Researcher: The target is glutaredoxin, with this sequence: MSSTQPEIIIYATKTCPFCTMAKSLLDGKGLTYDVIDVGTDRSMWQELQEKTGRNTVPQVFVGEQHIGGFDDLSAADRSGELDQILAK
The starting minibinder is: DLIIFRAPPSALEFVKNWYVRKYRDEGKRVTARREGNTAYIDVDGEVEVIIEYDEDEGVYYVYVREN

In silico complex, binder last:
Amino acid sequence: MSSTQPEIIIYATKTCPFCTMAKSLLDGKGLTYDVIDVGTDRSMWQELQEKTGRNTVPQVFVGEQHIGGFDDLSAADRSGELDQILAK
Amino acid sequence: DLIIFRAPPSALEFVKNWYVRKYRDEGKRVTARREGNTAYIDVDGEVEVIIEYDEDEGVYYVYVREN
């Protein structure tokens, strides 16, 4: 197991079930992450759209790699791809 | 404040139940109602969640009032 972890960032809100599920997935893997709460800072919605072309949450980044929303994160975890990204 | 996310049709019941449970756990009066292809979750007499079907994309857009 690597002693260092890439930076993980989630654009999220507190009232979104898929955001909660994304956090729970990362918590279950023992990962740490930073949350950008787009519900309290509207400029973060604009930043999200510029980075991803999306206006929905959650959106997960590992380092500079955009993983996507919860479905994308879950698929990456199930396939082992997330672990490979984390191990680099 | 208004939060938007997308839900596939298969997740409609999960999303609806998630908000109903959340608000009821907060001790609030919650009713869910449907008008056509749109579902509403009323919390203490005010509309807090709107779940609206988008036929072009084949998904629901969920609009949530952020306090």
How does it sit on the target?

Modeller: The prediction gives it no reliable placement. All structures and binding effects here are computed, not measured in experiments.

Researcher: Taking that binder as the parent sequence, compare it with the I3P/K22F variant. Which binds more tightly?

Modeller: The variant is predicted to, and it becomes the parent sequence. The binder now has a defined position, with F22 in its helix resting on target T15 and P3 in its opening loop grazing target N55. Proline may stiffen the loop, and phenylalanine replaces a charge with a nonpolar face, but their contributions can't be separated.

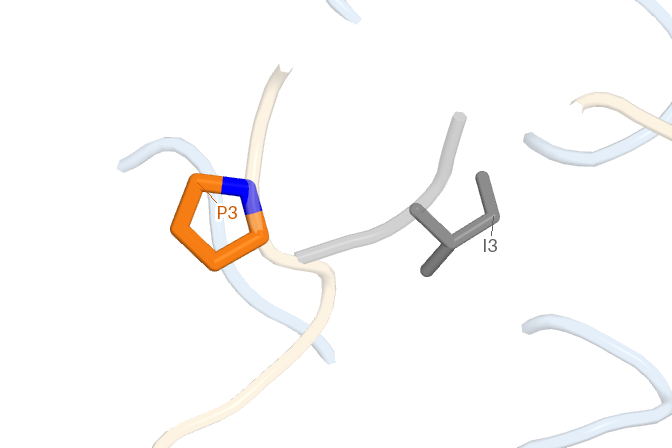
I3P, with the old binder laid onto the new pose, the old side chain gray and the new one orange; target residues, blue in close-ups, are too distant to appear. The close-ups each come from a single predicted structure, whose polar contacts are dashed; only those that persist from model to model count as bonds in the text.

Researcher: What happens to binding when the binder carries I4F/F5M/R6K?

Modeller: Predicted binding improves, and these mutations are kept. I4 lay against target C16 and made a backbone-to-backbone hydrogen bond with target V57. F4 keeps that bond, adds a similar one with target N55, and rests on target N55 and T56. M5 covers target C16, P17 and F18, as F5 did. R6 only brushed target F18, whereas K6 lies along target T56. Binder P3 also gains target T13 and V38, and binder D1's backbone bonds to target W45, suggesting that the whole opening segment seats better.

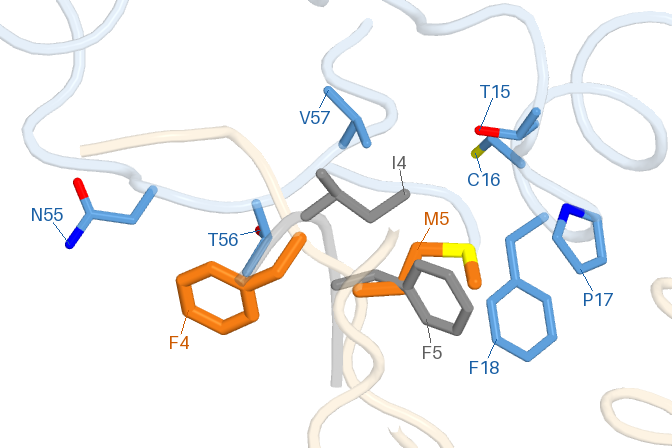
I4F and F5M beside target C16, P17, F18, N55, T56 and V57.

Researcher: Will D1S/W18F let the binder engage the target more strongly?

Modeller: No, far less strongly in the prediction, so the parent sequence stays. D1's backbone bonded to target W45, and W18 spanned target T15, C16 and P17. The variant has no dependable pose. Phenylalanine may be too small to replace tryptophan there, though D1S could also contribute.

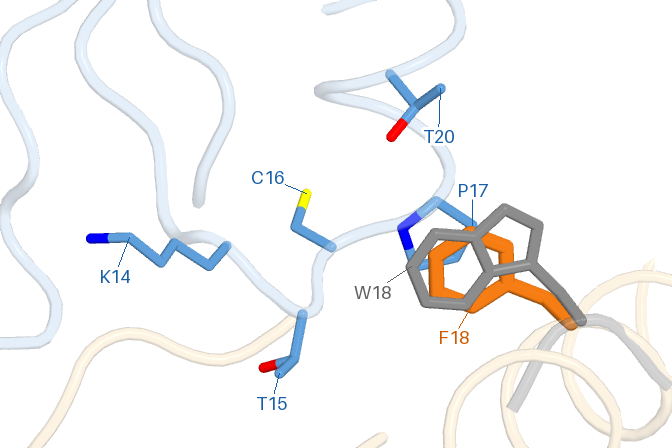
W18F beside target K14, T15, C16, P17 and T20.

Researcher: Would you expect D1E/M5Y/Y23F to loosen the binder's hold?

Modeller: Yes, the modelled hold loosens greatly, and the variant is dropped. E1 loses the bond to target W45, and F23 loses Y23's faint touch on target T15. The binder shifts: Y5 leaves target F18 and reaches target T13, T15, W45 and V57, while binder P3 loses target T13, V38 and W45. Tyrosine seems to take over proline's place, and new contacts elsewhere apparently don't compensate.

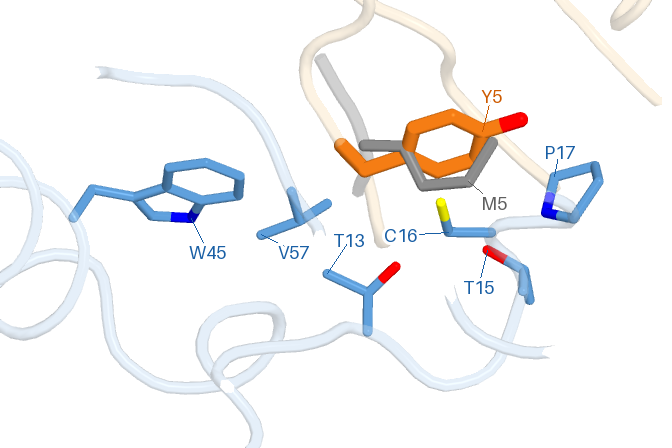
M5Y near target T13, T15, C16, P17, W45 and V57, with the old binder laid onto the new pose.

Researcher: Does E13R/Y61D compromise binding relative to the parent sequence?

Modeller: No, predicted binding about matches it, and the parent sequence is retained. Neither position touches the target steadily before or after, which may be why the charge changes matter little. Binder V64 loses target T15 without evident cost.

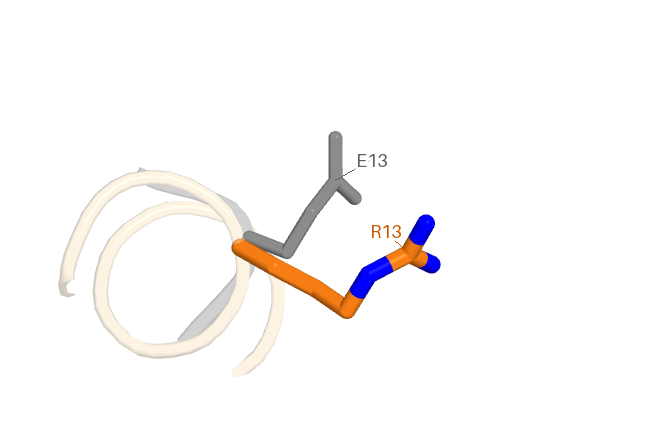
E13R, with no target residue near enough to draw.

Researcher: Which binds more tightly, K6Y/A7G/V15I or the parent sequence?

Modeller: The parent sequence, by a wide predicted margin, so it stays. Its K6 lies on target T56, and its A7 and V15 meet target F18. The variant can't be placed reliably. Glycine removes a methyl group and can destabilize a strand, while the bulkier replacements might crowd the interface.

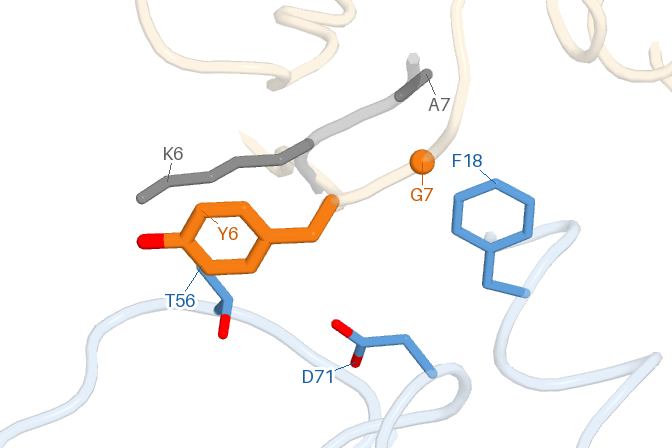
K6Y and A7G beside target F18, T56 and D71.

Researcher: What happens to binding with M5A/W18F/E66N?

Modeller: It is predicted to deteriorate sharply, and nothing is kept. Binder M5 and W18 together covered target T15 through F18, while E66 only skimmed target G39. No clear pose remains, plausibly because shrinking both large side chains removes much of the nonpolar cover on that patch.

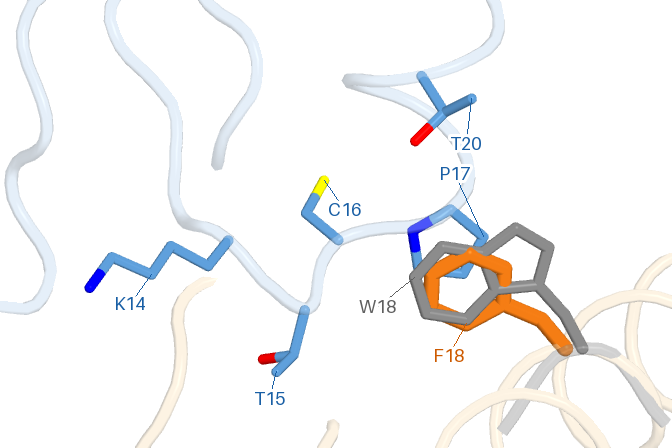
W18F with target K14, T15, C16, P17 and T20 nearby.

Researcher: Will L2I/A11I make the binder engage more strongly?

Modeller: No, computed binding is much weaker, so the parent sequence stands. L2 lightly touched target R42, W45 and N55, and A11 grazed target F18. Such faint contacts don't explain why the variant has no settled position. Isoleucine's branching near the backbone may be awkward at either site.

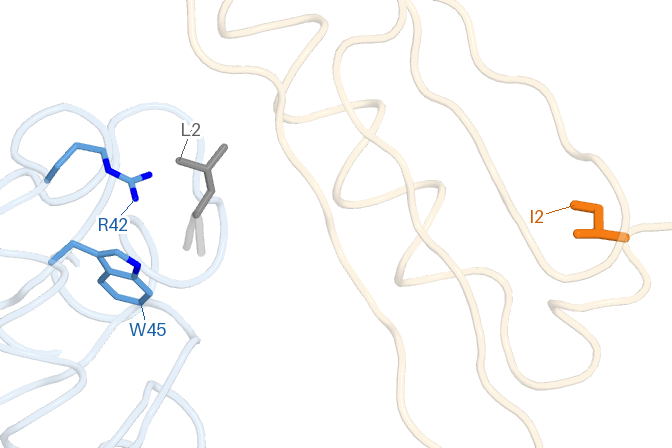
L2I near target R42 and W45, with the variant laid onto the parent's pose.

Researcher: Would you expect D1Y/E66H to loosen the hold?

Modeller: Yes, it is expected to loosen considerably, and the variant is set aside. H66 skims target G39 just as E66 did. Y1, however, loses the backbone bond to target W45, and binder P3 comes off target T13 and V57, which suggests a less well seated opening loop.

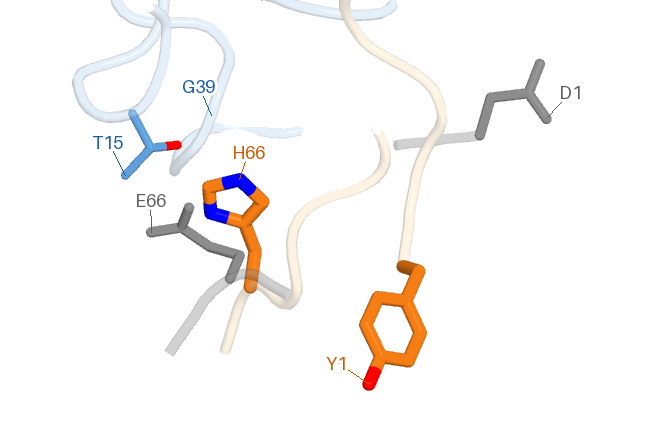
D1Y and E66H with target T15 and G39, the old binder laid onto the new pose.

Researcher: Does D1L/M5Y/A7L compromise binding?

Modeller: Yes, severely in the prediction, so it isn't adopted. Y5 still covers target C16, P17 and F18, and L7 still meets target F18, but L1 trades the bond to target W45 for a brush with target R42. Binder P3, F4 and F14 lose target V57, T56 and P17, respectively. Those losses appear to outweigh binder V15 reaching target P17 and binder E66 bonding to target T15.

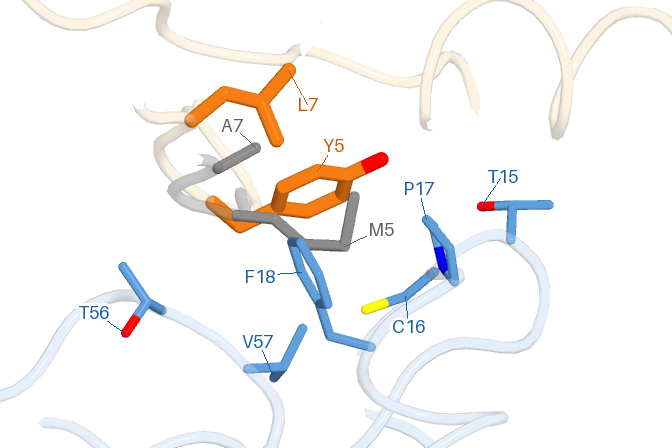
M5Y and A7L beside target T15, C16, P17, F18, T56 and V57.

Researcher: Compare D1E/W18Y/F22L with the parent sequence. Which holds tighter?

Modeller: The parent sequence is predicted to, by far, and it remains. E1 preserves the backbone bond to target W45, and L22 still meets target T15. Y18 keeps target C16 and P17 but loses target T15, as does binder V64. Thinner packing around that threonine may contribute, though the contact changes look modest for so large a drop.

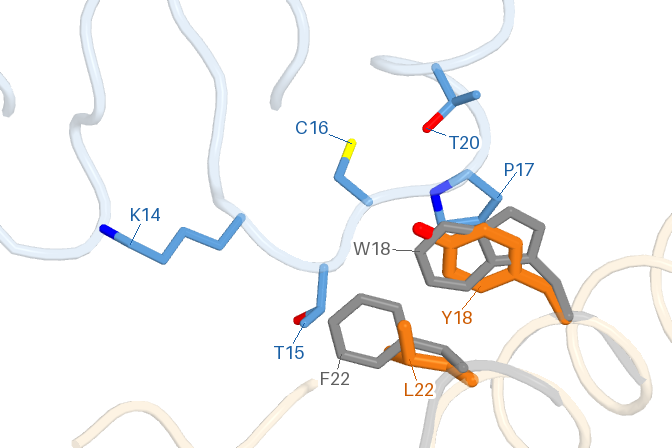
W18Y and F22L beside target K14, T15, C16, P17 and T20.

Researcher: What happens when the binder carries F4I/F22Y/E66P?

Modeller: Modelled binding deteriorates, so the parent sequence is unchanged. Y22 stays on target T15, and P66 gives up a slight touch on target G39. I4 keeps the backbone bond to target V57 but leaves target N55 and T56 for target W45. Binder D1 loses its hydrogen bond, and binder P3 loses target T13 and V38. Those contacts first appeared alongside F4, hinting that phenylalanine helps position the loop.

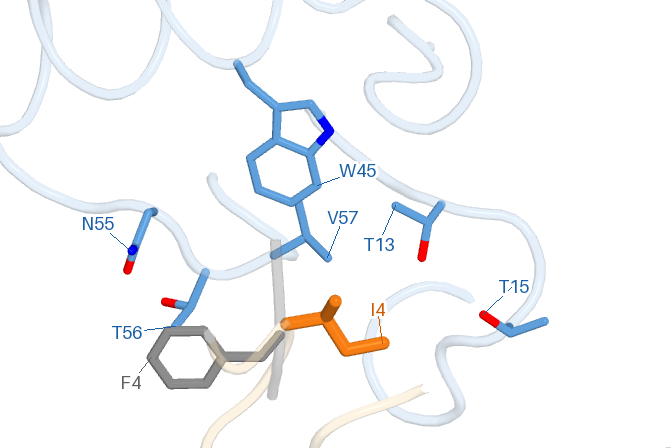
F4I among target T13, T15, W45, N55, T56 and V57.

Researcher: Will P3I/Y19E/E66Y strengthen the engagement?

Modeller: No, it is predicted to be far weaker, and the variant is discarded. P3 nestled among target T13, V38, W45 and V57. Y19 lay on target T15 and P17 and bonded to that threonine's backbone, while E66 was marginal. The variant has no trustworthy pose. Isoleucine lacks proline's backbone constraint and glutamate lacks tyrosine's ring, so either loss could matter.

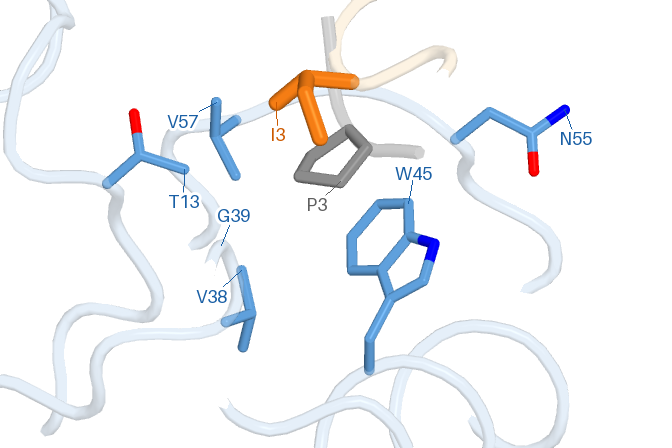
P3I near target T13, V38, W45 and V57, with the variant laid onto the parent's pose.

Researcher: Would you expect L2K/A11M/A39V to loosen the hold?

Modeller: No, the predicted hold tightens greatly, and this becomes the parent sequence. A11 only grazed target F18, whereas M11 settles against target F18 and M21. A long, flexible, nonpolar side chain plausibly suits that hydrophobic surface. K2, like L2, just brushes target R42, W45 and N55, and binder position 39 still makes no steady contact. Binder M5 also gains target V57, while binder N67 meets target T13 and bonds to target T15. M11 offers the most visible explanation, but its effect isn't isolated.

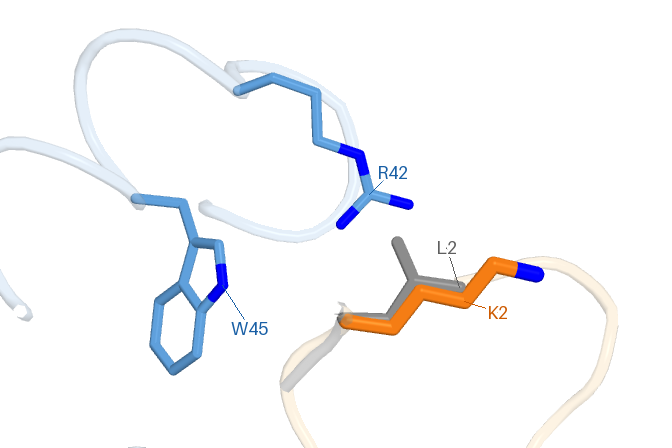
L2K beside target R42 and W45.

Researcher: Does F4L/Y19N compromise binding relative to that parent sequence?

Modeller: Yes, computed binding suffers heavily, so neither mutation is kept. F4 lay along target N55 through V57, and Y19 on target T15 and P17. Without those rings, no clear placement emerges. Asparagine can form hydrogen bonds, but may be too short to reach target T15's backbone.

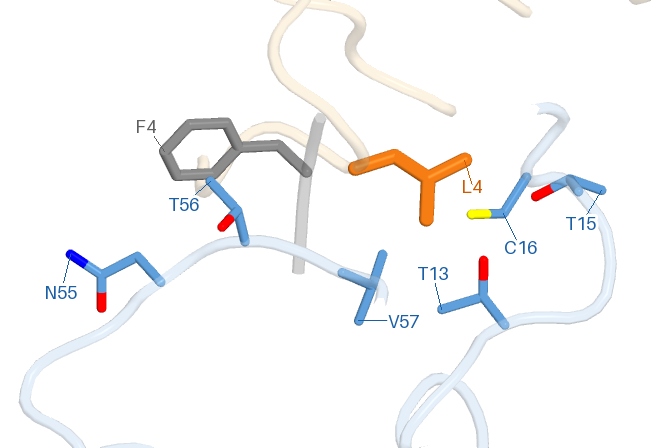
F4L near target N55, T56 and V57, with the variant laid onto the parent's pose.

Researcher: Between K2V/F4Q/M5L and the parent sequence, which binds more tightly?

Modeller: The predictions strongly favor the parent sequence, which stays. K2 was peripheral, but F4 paired with target N55 and V57, and M5 linked target C16, P17 and F18 with target V57. The variant's position is uncertain. Glutamine could make the same backbone bonds, so lost ring packing or leucine's branched shape may be responsible.

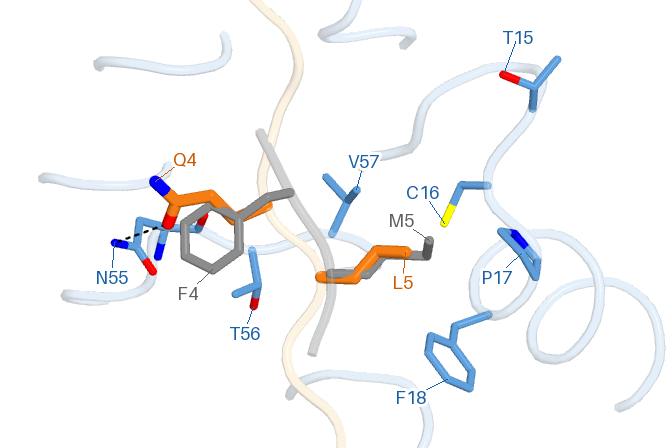
F4Q and M5L beside target C16, P17, F18, N55, T56 and V57.

Researcher: What does P3Q/N67K do to binding?

Modeller: Predicted binding falls steeply, and the variant is dropped. Q3 exchanges proline's packing for hydrogen bonds to target T13 and T15. K67 loses N67's contacts with target T13, T15 and R42. Binder D1 loses its bond to target W45, and binder F4 lets go of target N55. Binder K6 gains a salt bridge with target D71, but the new polar contacts apparently can't replace what is lost.

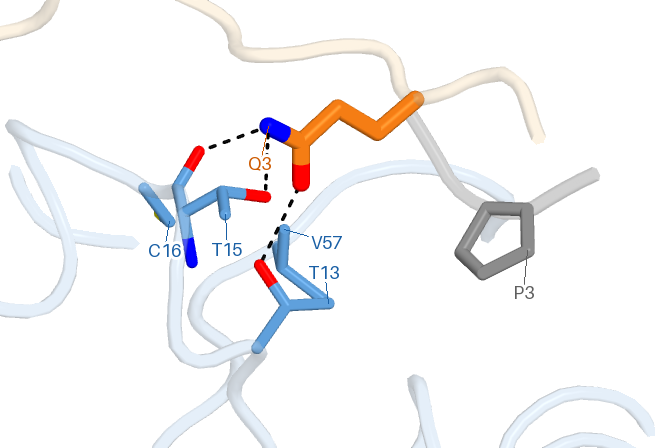
P3Q near target T13, T15, C16 and V57, with the old binder laid onto the new pose.

Researcher: Will D1Y/F4T/Y23L let the binder engage more strongly?

Modeller: No, modelled engagement is much weaker, and the parent sequence remains. D1 bonded to target W45, F4 lay on target N55 and T56, and Y23 hardly reached target T15. The variant finds no reliable pose, perhaps because two supports of the opening loop change together.

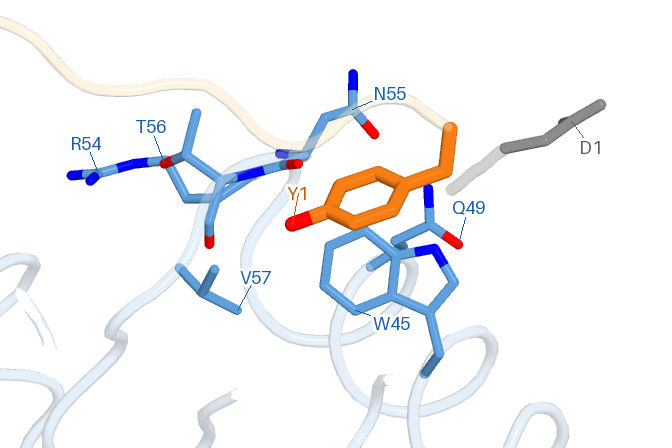
D1Y near target W45, Q49, R54 and N55, with the variant laid onto the parent's pose.

Researcher: Would you expect V15I/W18L/N67Y to loosen the hold?

Modeller: Yes, a large loosening is predicted, so these aren't kept. V15 met target F18, W18 covered target T15 through P17, and N67 bonded to target T15 and R42. No convincing pose survives. Leucine's smaller surface may matter, as with the other replacements of binder W18, but the companion mutations could too.

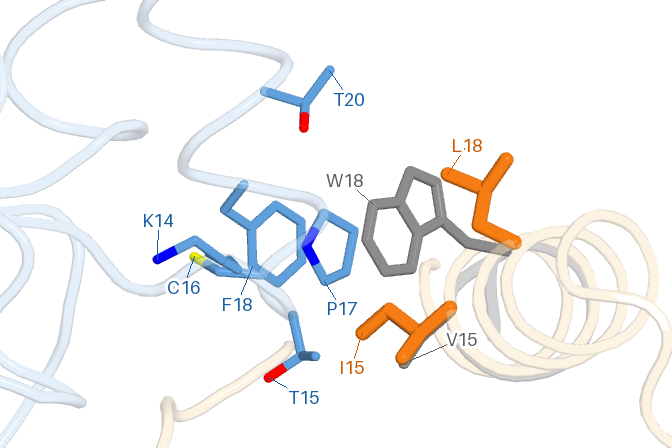
W18L and V15I near target T15, C16, P17 and F18, with the variant laid onto the parent's pose.

Researcher: Which design is best overall?

Modeller: The one combining I3P/K22F, I4F/F5M/R6K and L2K/A11M/A39V. It has a confidently modelled interface and far better predicted binding than the start. Its sequence is: DKPFMKAPPSMLEFVKNWYVRFYRDEGKRVTARREGNTVYIDVDGEVEVIIEYDEDEGVYYVYVREN

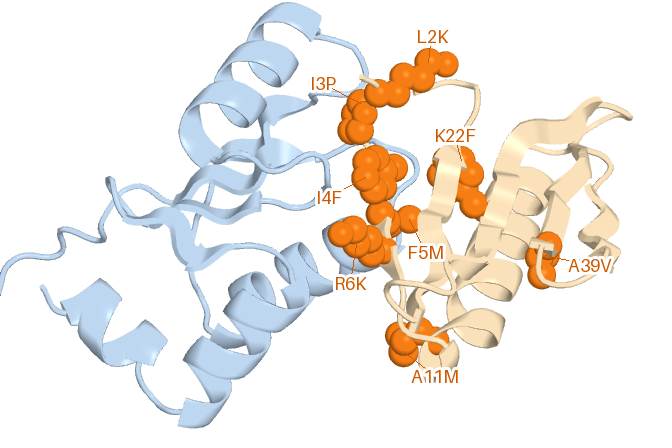
The whole final complex, with the target pale blue, the binder pale orange and side chains that differ from the start as orange spheres.

Researcher: So what does this target want from a binder?

Modeller: The predictions favor nonpolar packing supported by backbone hydrogen bonds. In the binder's opening segment, that means a compact proline at 3 against target T13, V38, W45 and V57, and an aromatic residue at 4 whose backbone pairs with target N55 and V57. A flexible methionine at 5 covers target C16 through F18.

In the binder's helix, they favor a long nonpolar side chain at 11 on target F18 and M21, supported by binder A7, F14 and V15. The binder's aromatic W18, Y19 and F22 surround target T15 through P17. At the chain ends, binder D1's backbone bonds to target W45, and binder N67 to target T15 and R42.

The predictions argue against shrinking binder F4, W18 or Y19, replacing binder D1, P3 or N67, putting tyrosine at 5, or trading the loop's packing for polar contacts. Every variant combines mutations, so each preference for a single position remains an inference.